# Editing a nanobody against a bacterial thioredoxin family protein

The target is a thioredoxin family protein from bacteria.

Target sequence: MKVEVLGPGCKNCDDLYSNVLKAVEQAGLTGKVQVEKVEDIDYFIKMGVFSTPALVIDGQIVSTSRVLSADEVVEAFQGHGIC

Starting nanobody, numbered sequentially along the chain: EVQLVESGGGLVQPGGSLRLSCAASRFPFSDNNMYWVRQAPGKGLEWVSEISPDGRTIKYPDSVKGRFTISRDNAKNTLYLQMNSLRPEDTAVYYCAAMLPIEEDGDPVARLYRGQGTLVTVSS

The predicted pose of the binder on its target:
């Protein structure tokens, strides 16, 4: 499973990334999930992401323009059948 | 509010050329990366070109590399796309775009802005 945090290096993007890492630990997925920060804007366009920060799980846009809490990220993982 | 107005589209035969223009206003054009994106009928958005604020870093996907040339005139707040050796698969609405900060309560977020687009049709 690949989890991507999209943003041009903003503070809210860093906060979302931190919350994703917390959610991975809370869900017991450490080492089973590949988490990346993506700052390349041509990738955002390819993915159809027009607002940041954005959370993308296995190529699906989960949220944009929001800093999800760790609990909300865990819920997103559950929606993708991973935990 | 950010304003981007594309022009220069039209009907052209395969192998032909067009030059697109984008008039930009209400944001610091010369400080920002600028992009061309396109949307073919029934398809999603496709990135076509990127140019840095000083015009020195330019990127293209392989599908247009060698045929399209992006440029900018910061004194006129204008972005250009020279399209040569056009093919039917280049038919699309072409948009000028920028990723800009949104006015927010202290939080730096960014949004991709684009204009209404200009239609390019490549057909015999």
């Amino acid at each position: 499973m690949k989890v991507e945090v999209l943003g041009p290096g903003c503070k809210n993007c860093d906060d979302l990334y931190s919350n994703v890492l917390k959610a991975v630990e809370q869900a017991g997925l450490t080492g089973k999930v590949q988490v990346e920060k993506v700052e390349d804007i041509d990738y955002f366009i390819k993915m159809g992401v027009f607002s940041t920060p954005a959370l993308v799980i296995d190529g699906q846009i989960v949220s944009t323009s929001r800093v999800l809490s760790a609990d909300e990220v865990v819920e997103a993982f559950q929606g993708h059948g991973i935990c | 509010e950010v304003q981007l107005v594309e022009s220069g589209g039209g009907l052209v035969q395969p192998g032909g050329s067009l030059r697109l223009s984008c008039a930009a206003s209400r944001f610091p054009f010369s400080d920002n990366n600028m992009y061309w994106v396109r949307q073919a009928p029934g398809k999603g958005l496709e990135w076509v070109s990127e140019i840095s604020p000083d015009g020195r870093t330019i990127k293209y996907p392989d599908s247009v590399k060698g045929r399209f040339t992006i440029s900018r005139d910061n004194a006129k707040n204008t972005l250009y796309l020279q399209m040569n050796s056009l093919r039917p698969e280049d038919t699309a609405v072409y948009y000028c775009a920028a990723m800009l900060p949104i006015e927010e309560d202290g939080d730096p977020v960014a949004r991709l802005y684009r204009g209404q687009g200009t239609l390019v049709t490549v057909s015999s």

All structures here are predicted, and every change in binding is a model's judgment of those structures, not a measurement.

## V109L/L112M

The starting binder has no reliable pose, so its contacts are unknown. What happens when CDR3 gets a larger leucine at 109 and a flexible methionine at 112?

Result: The variant is computed to be unfavorable, and the start remains the running best. No dependable pose emerges to explain why.

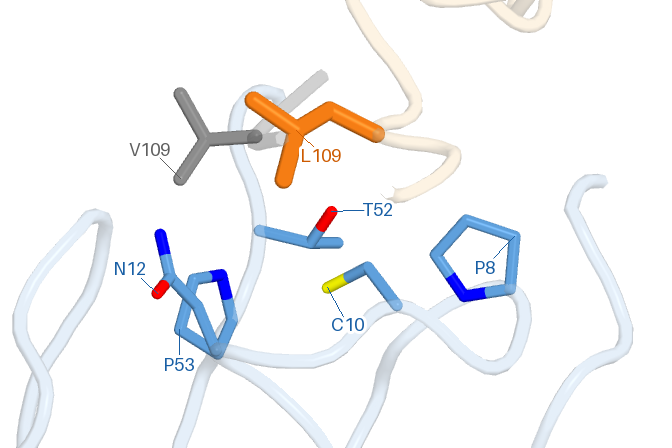
V109L beside target P8, C10, N12, T52 and P53, with the old side chain gray, the new one orange and target residues blue. These views use one predicted model apiece and draw its polar contacts as dashes; some don't hold up in repeat predictions, and the text doesn't count them.

## D107T/P108I

Neither CDR3 residue has a known partner. Does it matter if 107 loses its charge and 108 its rigid ring?

Result: The pair is computed to be roughly neutral and is not kept. The binder's placement stays uncertain.

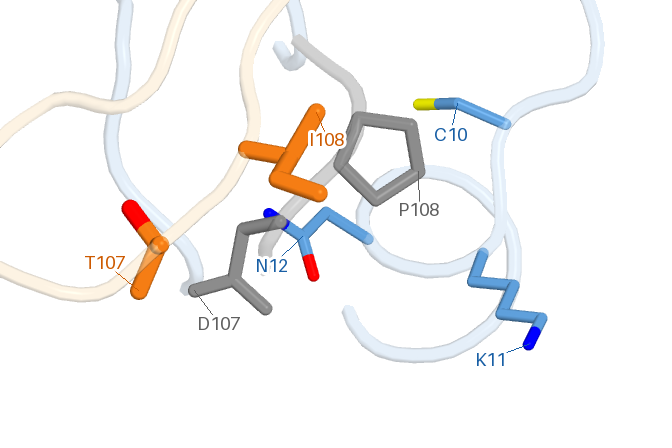
D107T and P108I near target C10, K11 and N12.

## Y35K/R111W

Still without contacts as a guide, what follows from trading an aromatic ring for a positive charge in CDR1, and the reverse in CDR3?

Result: This exchange is computed to be unfavorable. The pose is unresolved, leaving the cause unclear.

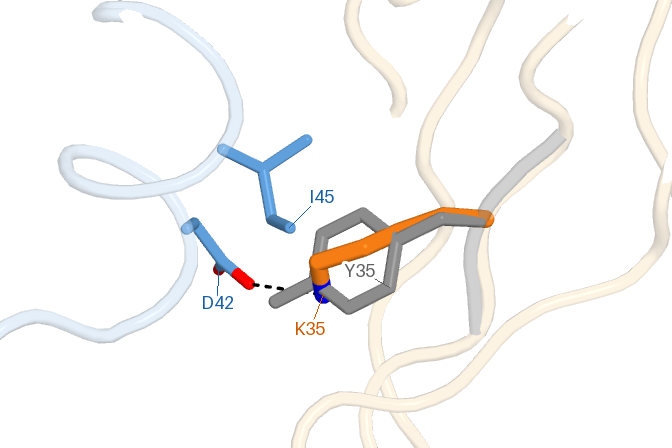
Y35K near target D42 and I45, with the old binder laid onto the new pose.

## P101V/L112M

Both edits fall in CDR3 of the unplaced starting binder. How does valine in place of proline fare alongside methionine at 112?

Result: The variant is computed to be strongly favorable and becomes the running best, now with a well-defined pose. Binder V101 rests against target P8 and I41. Binder M112 lies on target I45 and F50 and forms a backbone-to-backbone hydrogen bond with F50.

Since L112M also appears in the unfavorable V109L/L112M, P101V probably matters, alone or with methionine. Removing proline may let the loop settle onto this hydrophobic surface.

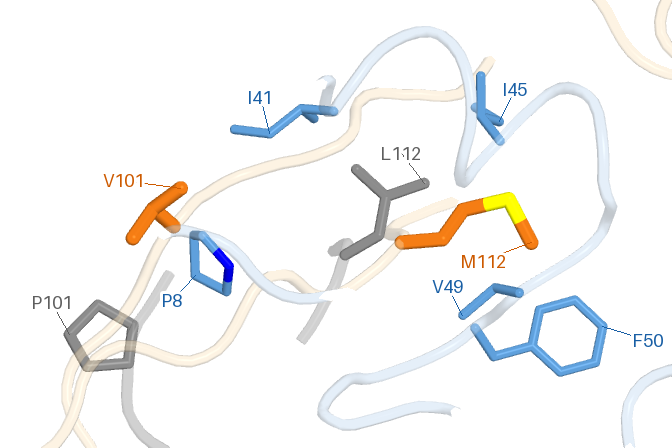
P101V and L112M with target P8, I41, I45, V49 and F50.

## M99L/M112I

In CDR3, M99 contacts target I41, F44 and I45, while M112 covers target I45 and F50. Can branched side chains stand in for both methionines?

Result: The swap is computed to be strongly unfavorable, and the pose becomes unreliable. Hydrophobicity alone seems insufficient; an unbranched, flexible chain may fit better at one or both sites.

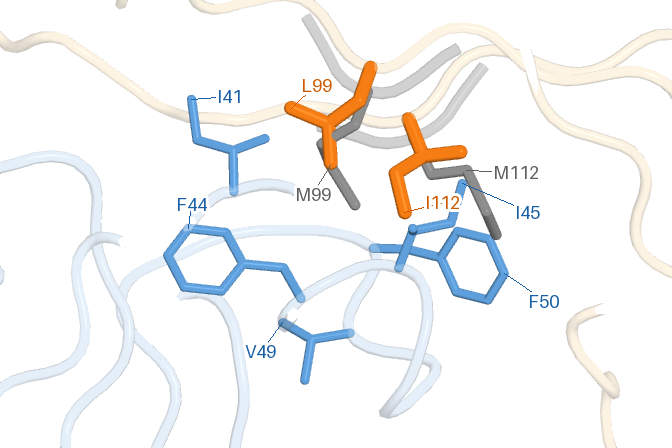
M99L and M112I among target I41, F44, I45, V49 and F50.

## K59Q/P108W

K59 in CDR2 sits near the similarly charged target K46, and P108 in CDR3 leans on target C10. What do glutamine and tryptophan bring?

Result: Together they are computed to be favorable, and both join the running best. Binder Q59 hydrogen-bonds to target K46, while W108 only grazes target P8 and C10. Replacing repulsion with a hydrogen bond is the likelier explanation, though neither edit is tested alone.

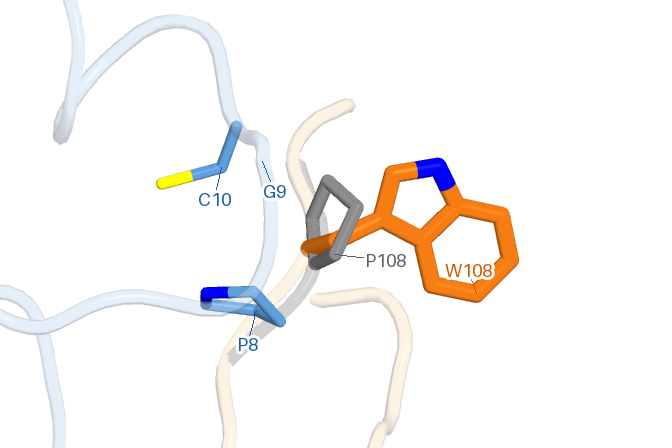
P108W next to target P8, G9 and C10.

## M99W/R111V/M112I

Binder M99 and M112 cover target I41, F44, I45 and F50, while R111 in CDR3 brushes target F50 and S51. How does the loop take a large ring and two β-branched residues?

Result: The combination is computed to be strongly unfavorable, with no trustworthy pose. Tryptophan may crowd the patch, but M112I, shared with the earlier loss of pose, is also suspect.

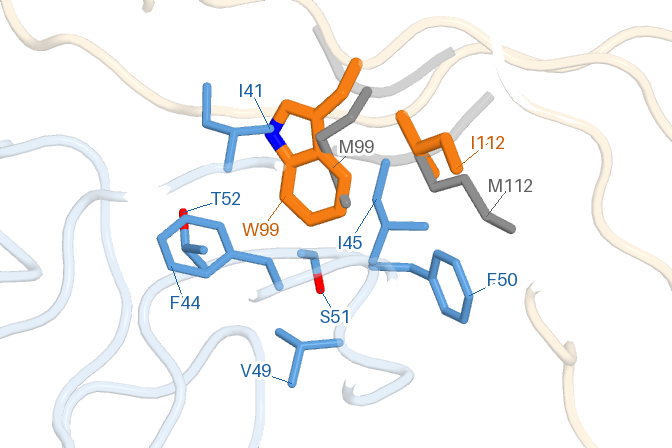
M99W and M112I facing target I41, F44, I45 and V49 through T52.

## A97F/W108Y/A110L

In CDR3, A97 lightly touches target I45, and W108 skims target P8 and C10. Binder A110 nestles against target P8 and F44 and hydrogen-bonds through its backbone to target T52. What if both alanines grow and the ring shrinks?

Result: These edits are computed to be strongly unfavorable, and the binder can no longer be placed reliably. Leucine at 110 might push the backbone away from target T52, although bulk at 97 could also be responsible.

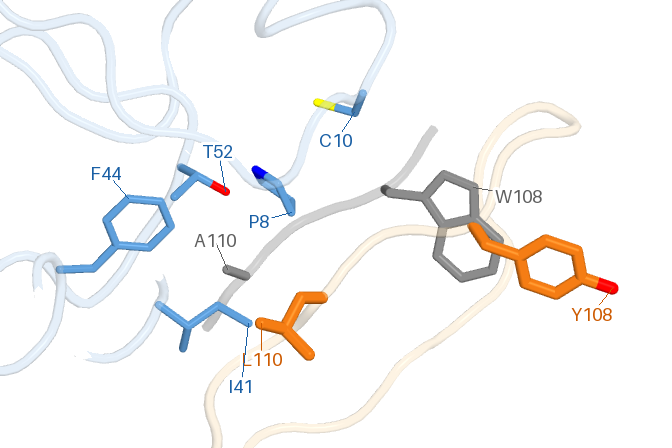
A110L and W108Y with target P8, C10, I41, F44 and T52.

## W108E/M112L

Binder W108 has only faint contact with target P8 and C10, whereas M112 sits on target I45 and F50. What comes of an acid at 108 and the original leucine at 112?

Result: The variant is computed to be unfavorable. E108 remains peripheral and L112 keeps methionine's partners, but binder V37 loses contact with target I45. A small packing shift is possible; the contacts offer little more.

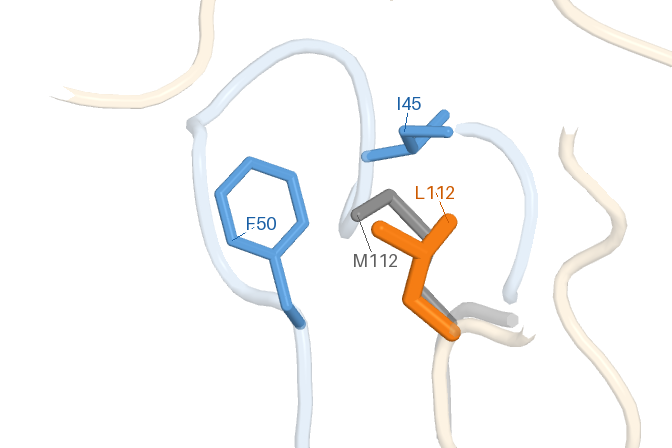
M112L against target I45 and F50.

## D31N/Q59K/M112L

D31 in CDR1 has no lasting target contact, Q59 hydrogen-bonds to target K46, and M112 meets target I45 and F50. What is the effect of neutralizing the first and reverting the other two?

Result: The effect is computed to be unfavorable. N31 stays uninvolved and L112 preserves the contacts at its position, but K59 merely grazes target D42. Losing the bond to target K46 plausibly contributes.

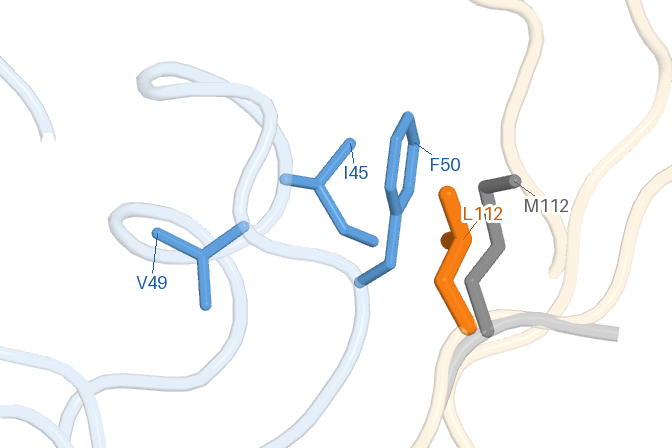
M112L beside target I45, V49 and F50.

## Y35D/D107T

Binder Y35 hydrogen-bonds to target D42 and touches target I45. Binder D107 lies against target C10, K11 and N12, hydrogen-bonding to the backbone of the latter two and to the N12 side chain. What if 35 gains an acid and 107 loses one?

Result: The pair is computed to be strongly unfavorable. D35 retains only the contact with target I45, T107 makes none of aspartate's hydrogen bonds, and binder Q59 loses its bond to target K46. A carboxylate suits exposed backbone NH groups, so its removal at 107 is a likely cost.

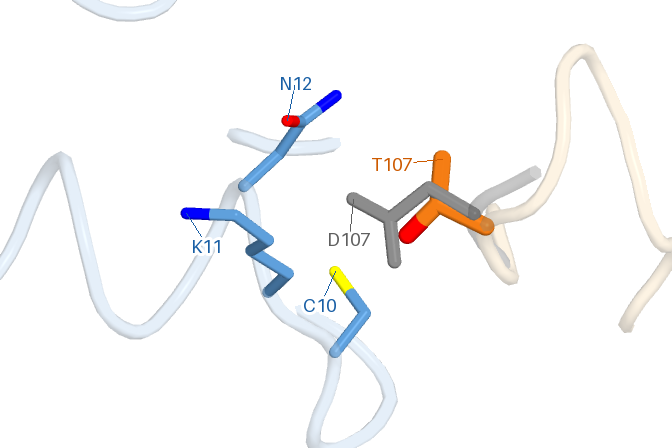
D107T at target C10, K11 and N12.

## Y35N/E50D/I58R

Binder Y35 engages target D42 and I45. In CDR2, E50 forms a salt bridge with target K46 but lies near the acidic target D42, and I58 has no steady partner. How do two shorter side chains and an arginine fare?

Result: The variant is computed to be favorable, and all three edits enter the running best. N35 keeps contact with target I45, D50 barely reaches target D42 and K46, and R58 finds no stable partner. Binder N33 now meets target D42, while binder V37 leaves target I45.

Less crowding and repulsion around target D42 may outweigh the lost hydrogen bond and salt bridge, but no single edit can be credited.

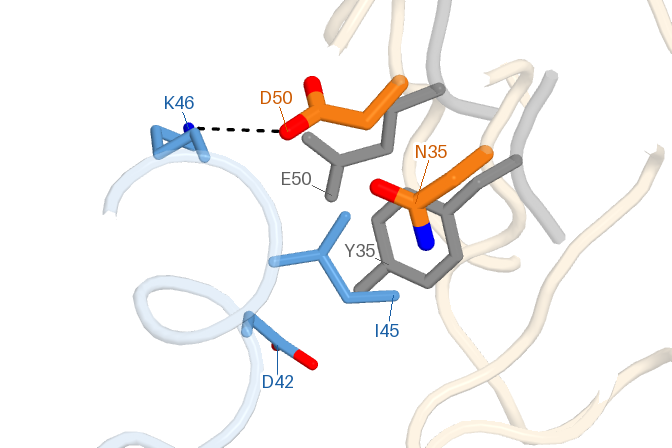
Y35N and E50D near target D42, I45 and K46.

## N35F/A98D/R111M

Binder N35 rests on target I45, which A98 in CDR3 just reaches, and R111 skirts target F50 and S51. What do a ring, an acid and a methionine do here?

Result: They are computed to be strongly unfavorable. F35 presses on target D42 and I45, M111 stays marginal, and D98 brings negative charge close to target D42. Repulsion is a plausible cause, perhaps compounded by bulk at 35.

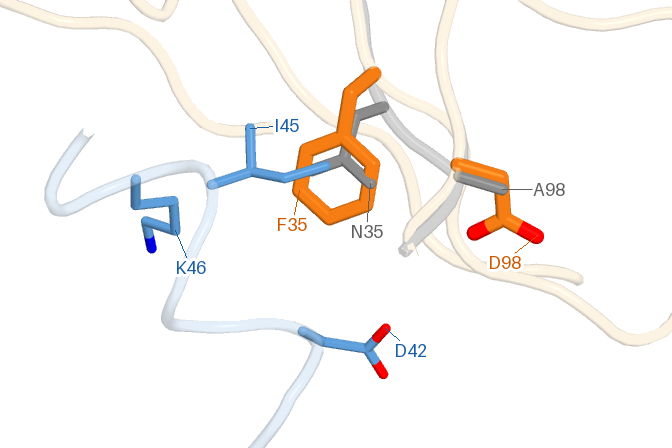
N35F and A98D with target D42, I45 and K46.

## N35Y/Q59K/M112L

Binder N35 touches target I45, Q59 bonds to target K46, and M112 covers target I45 and F50. What happens when all three revert to their starting residues?

Result: The reversion is computed to be strongly unfavorable. Y35 hydrogen-bonds to target D42, K59 forms a salt bridge with it, and L112 holds its contacts. However, binder K59 now lies near target K46 and binder D50 near target D42, both like-charge pairings.

Binder N33, V101 and D107 also lose packing against target D42, I41 and C10, respectively. The new polar bonds apparently cannot offset repulsion and a looser fit.

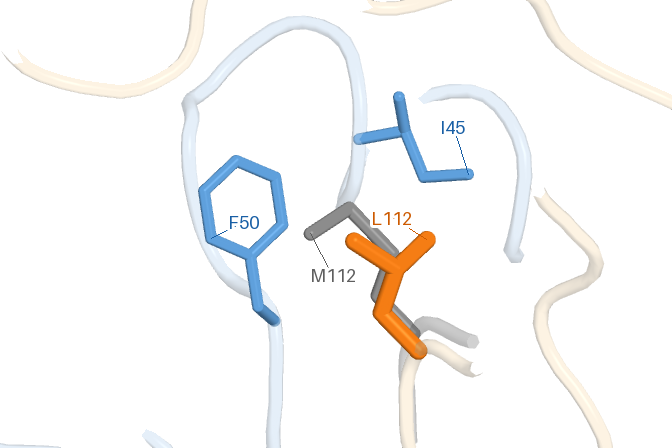
M112L alongside target I45 and F50.

## A98S/R111N

Binder A98 is in slight contact with target I45, as R111 is with target F50 and S51. How do small polar residues suit these positions?

Result: The edits are computed to be unfavorable, although N111 gains a hydrogen bond to target S51 and S98 still brushes target I45. The contacts do not explain the decline.

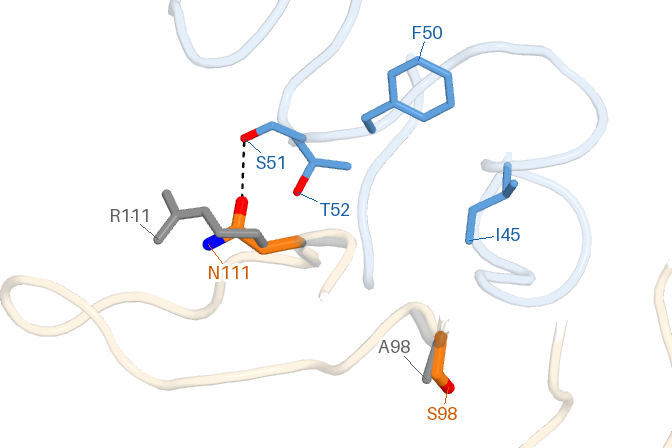
A98S and R111N near target I45, F50, S51 and T52.

## V101T/V109L

Binder V101 sits against target P8 and I41, while V109 skims target P8, S51 and T52. What if one valine gains a hydroxyl and the other lengthens?

Result: This variant is computed to be unfavorable. T101 keeps target P8 but loses I41, which binder A110 now touches, and L109 adds no contacts. A polar group probably suits the hydrophobic site at 101 less well.

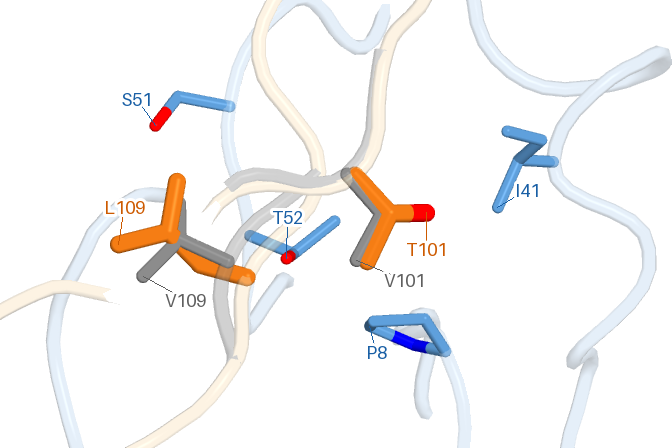
V101T and V109L with target P8, I41, S51 and T52.

## N33Y/M99V/R111Y

N33 in CDR1 contacts target D42, M99 now spans target I41, F44, I45 and F50, and R111 grazes target F50 and S51. What do two tyrosines and a valine change?

Result: The set is computed to be strongly unfavorable. Y33 stays on target D42 and Y111 settles on target S51, but V99 misses target F44 and F50. Binder V37 regains target I45, while D107 loses its packing on target C10. Valine's short reach may account for much of the loss.

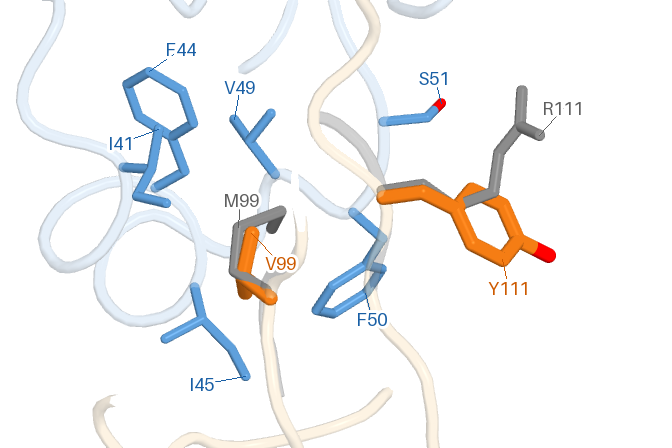
M99V and R111Y among target I41, F44, I45, F50 and S51.

## D50M/R111L

Binder D50 lightly contacts target D42 and K46, and R111 does the same with target F50 and S51. How do hydrophobic replacements for these charges compare?

Result: They are computed to be unfavorable. M50 has no consistent target contact, and L111 lies against the polar target S51. Neither seems to find a hydrophobic partner.

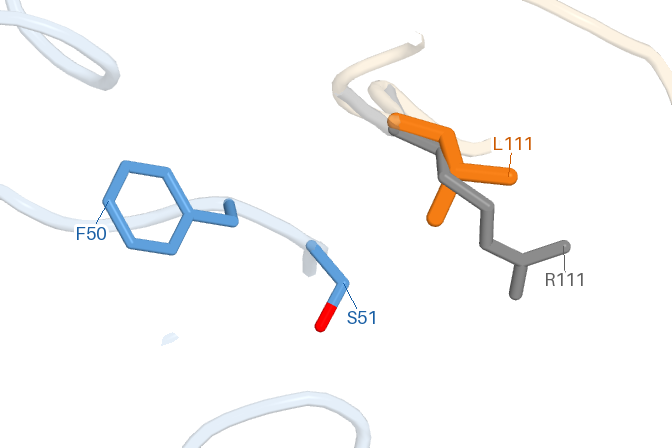
R111L beside target F50 and S51.

## D50Q/D107S/V109F

Binder D107 holds its hydrogen bonds to target K11 and N12. Binder D50 only brushes target D42 and K46, and V109 target P8, S51 and T52. What follows from removing both acids and adding a ring?

Result: The variant is computed to be strongly unfavorable. Q50 hydrogen-bonds to the backbone of target D42, but S107 scarcely reaches target N12 and F109 remains peripheral. Binder A110 trades target P8 for I41. As with D107T, the lost aspartate bonds are the leading suspect.

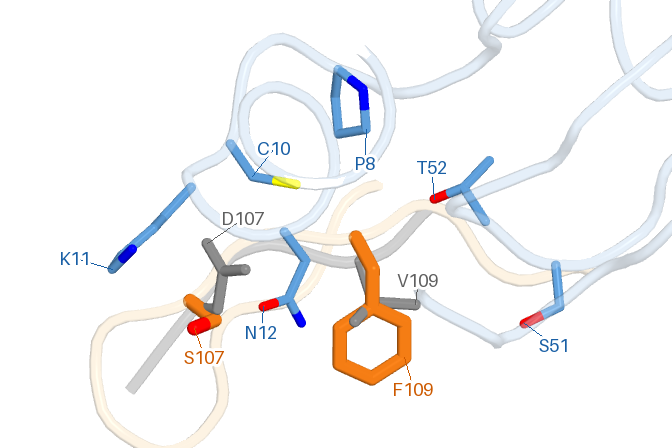
D107S and V109F near target P8, C10, K11, N12, S51 and T52.

## Y35N/E50D/I58R/K59Q/P101V/P108W/L112M

The best design overall carries these edits. Relative to the start it is computed to be strongly favorable, and its interface is predicted with confidence.

Final sequence: EVQLVESGGGLVQPGGSLRLSCAASRFPFSDNNMNWVRQAPGKGLEWVSDISPDGRTRQYPDSVKGRFTISRDNAKNTLYLQMNSLRPEDTAVYYCAAMLVIEEDGDWVARMYRGQGTLVTVSS

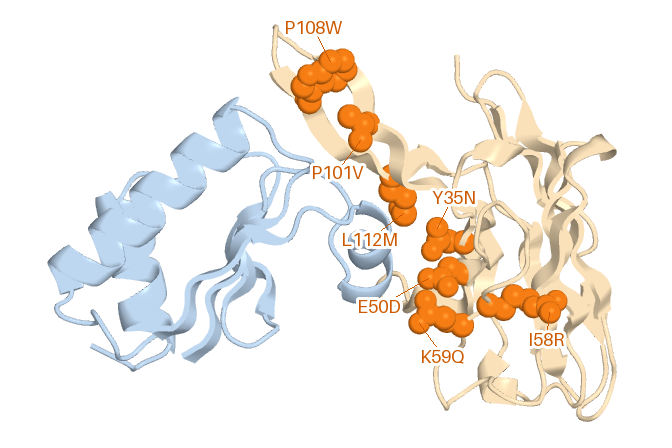
The whole final complex, with the target pale blue, the binder pale orange and side chains that differ from the start as orange spheres.

The predictions favor a CDR3 that covers the target's hydrophobic P8, I41, F44, I45 and F50, using flexible methionines at 99 and 112, valine at 101 and a small alanine at 110. The backbones of binder A110 and M112 pair with target T52 and F50, and aspartate at 107 hydrogen-bonds to target K11 and N12. Binder framework residues L45 and W47 add packing on target F50 and K46, respectively.

Around target D42, I45 and K46, the predictions favor compact polar binder residues, namely N33, N35 and D50, together with a neutral hydrogen-bonding glutamine at 59.

Because the edits come in groups, these preferences are inferences. The predictions argue against branched or bulky replacements for the methionines, enlarging A97 or A110, making 101 polar, removing the aspartate at 107, and bringing like charges close to target D42 or K46.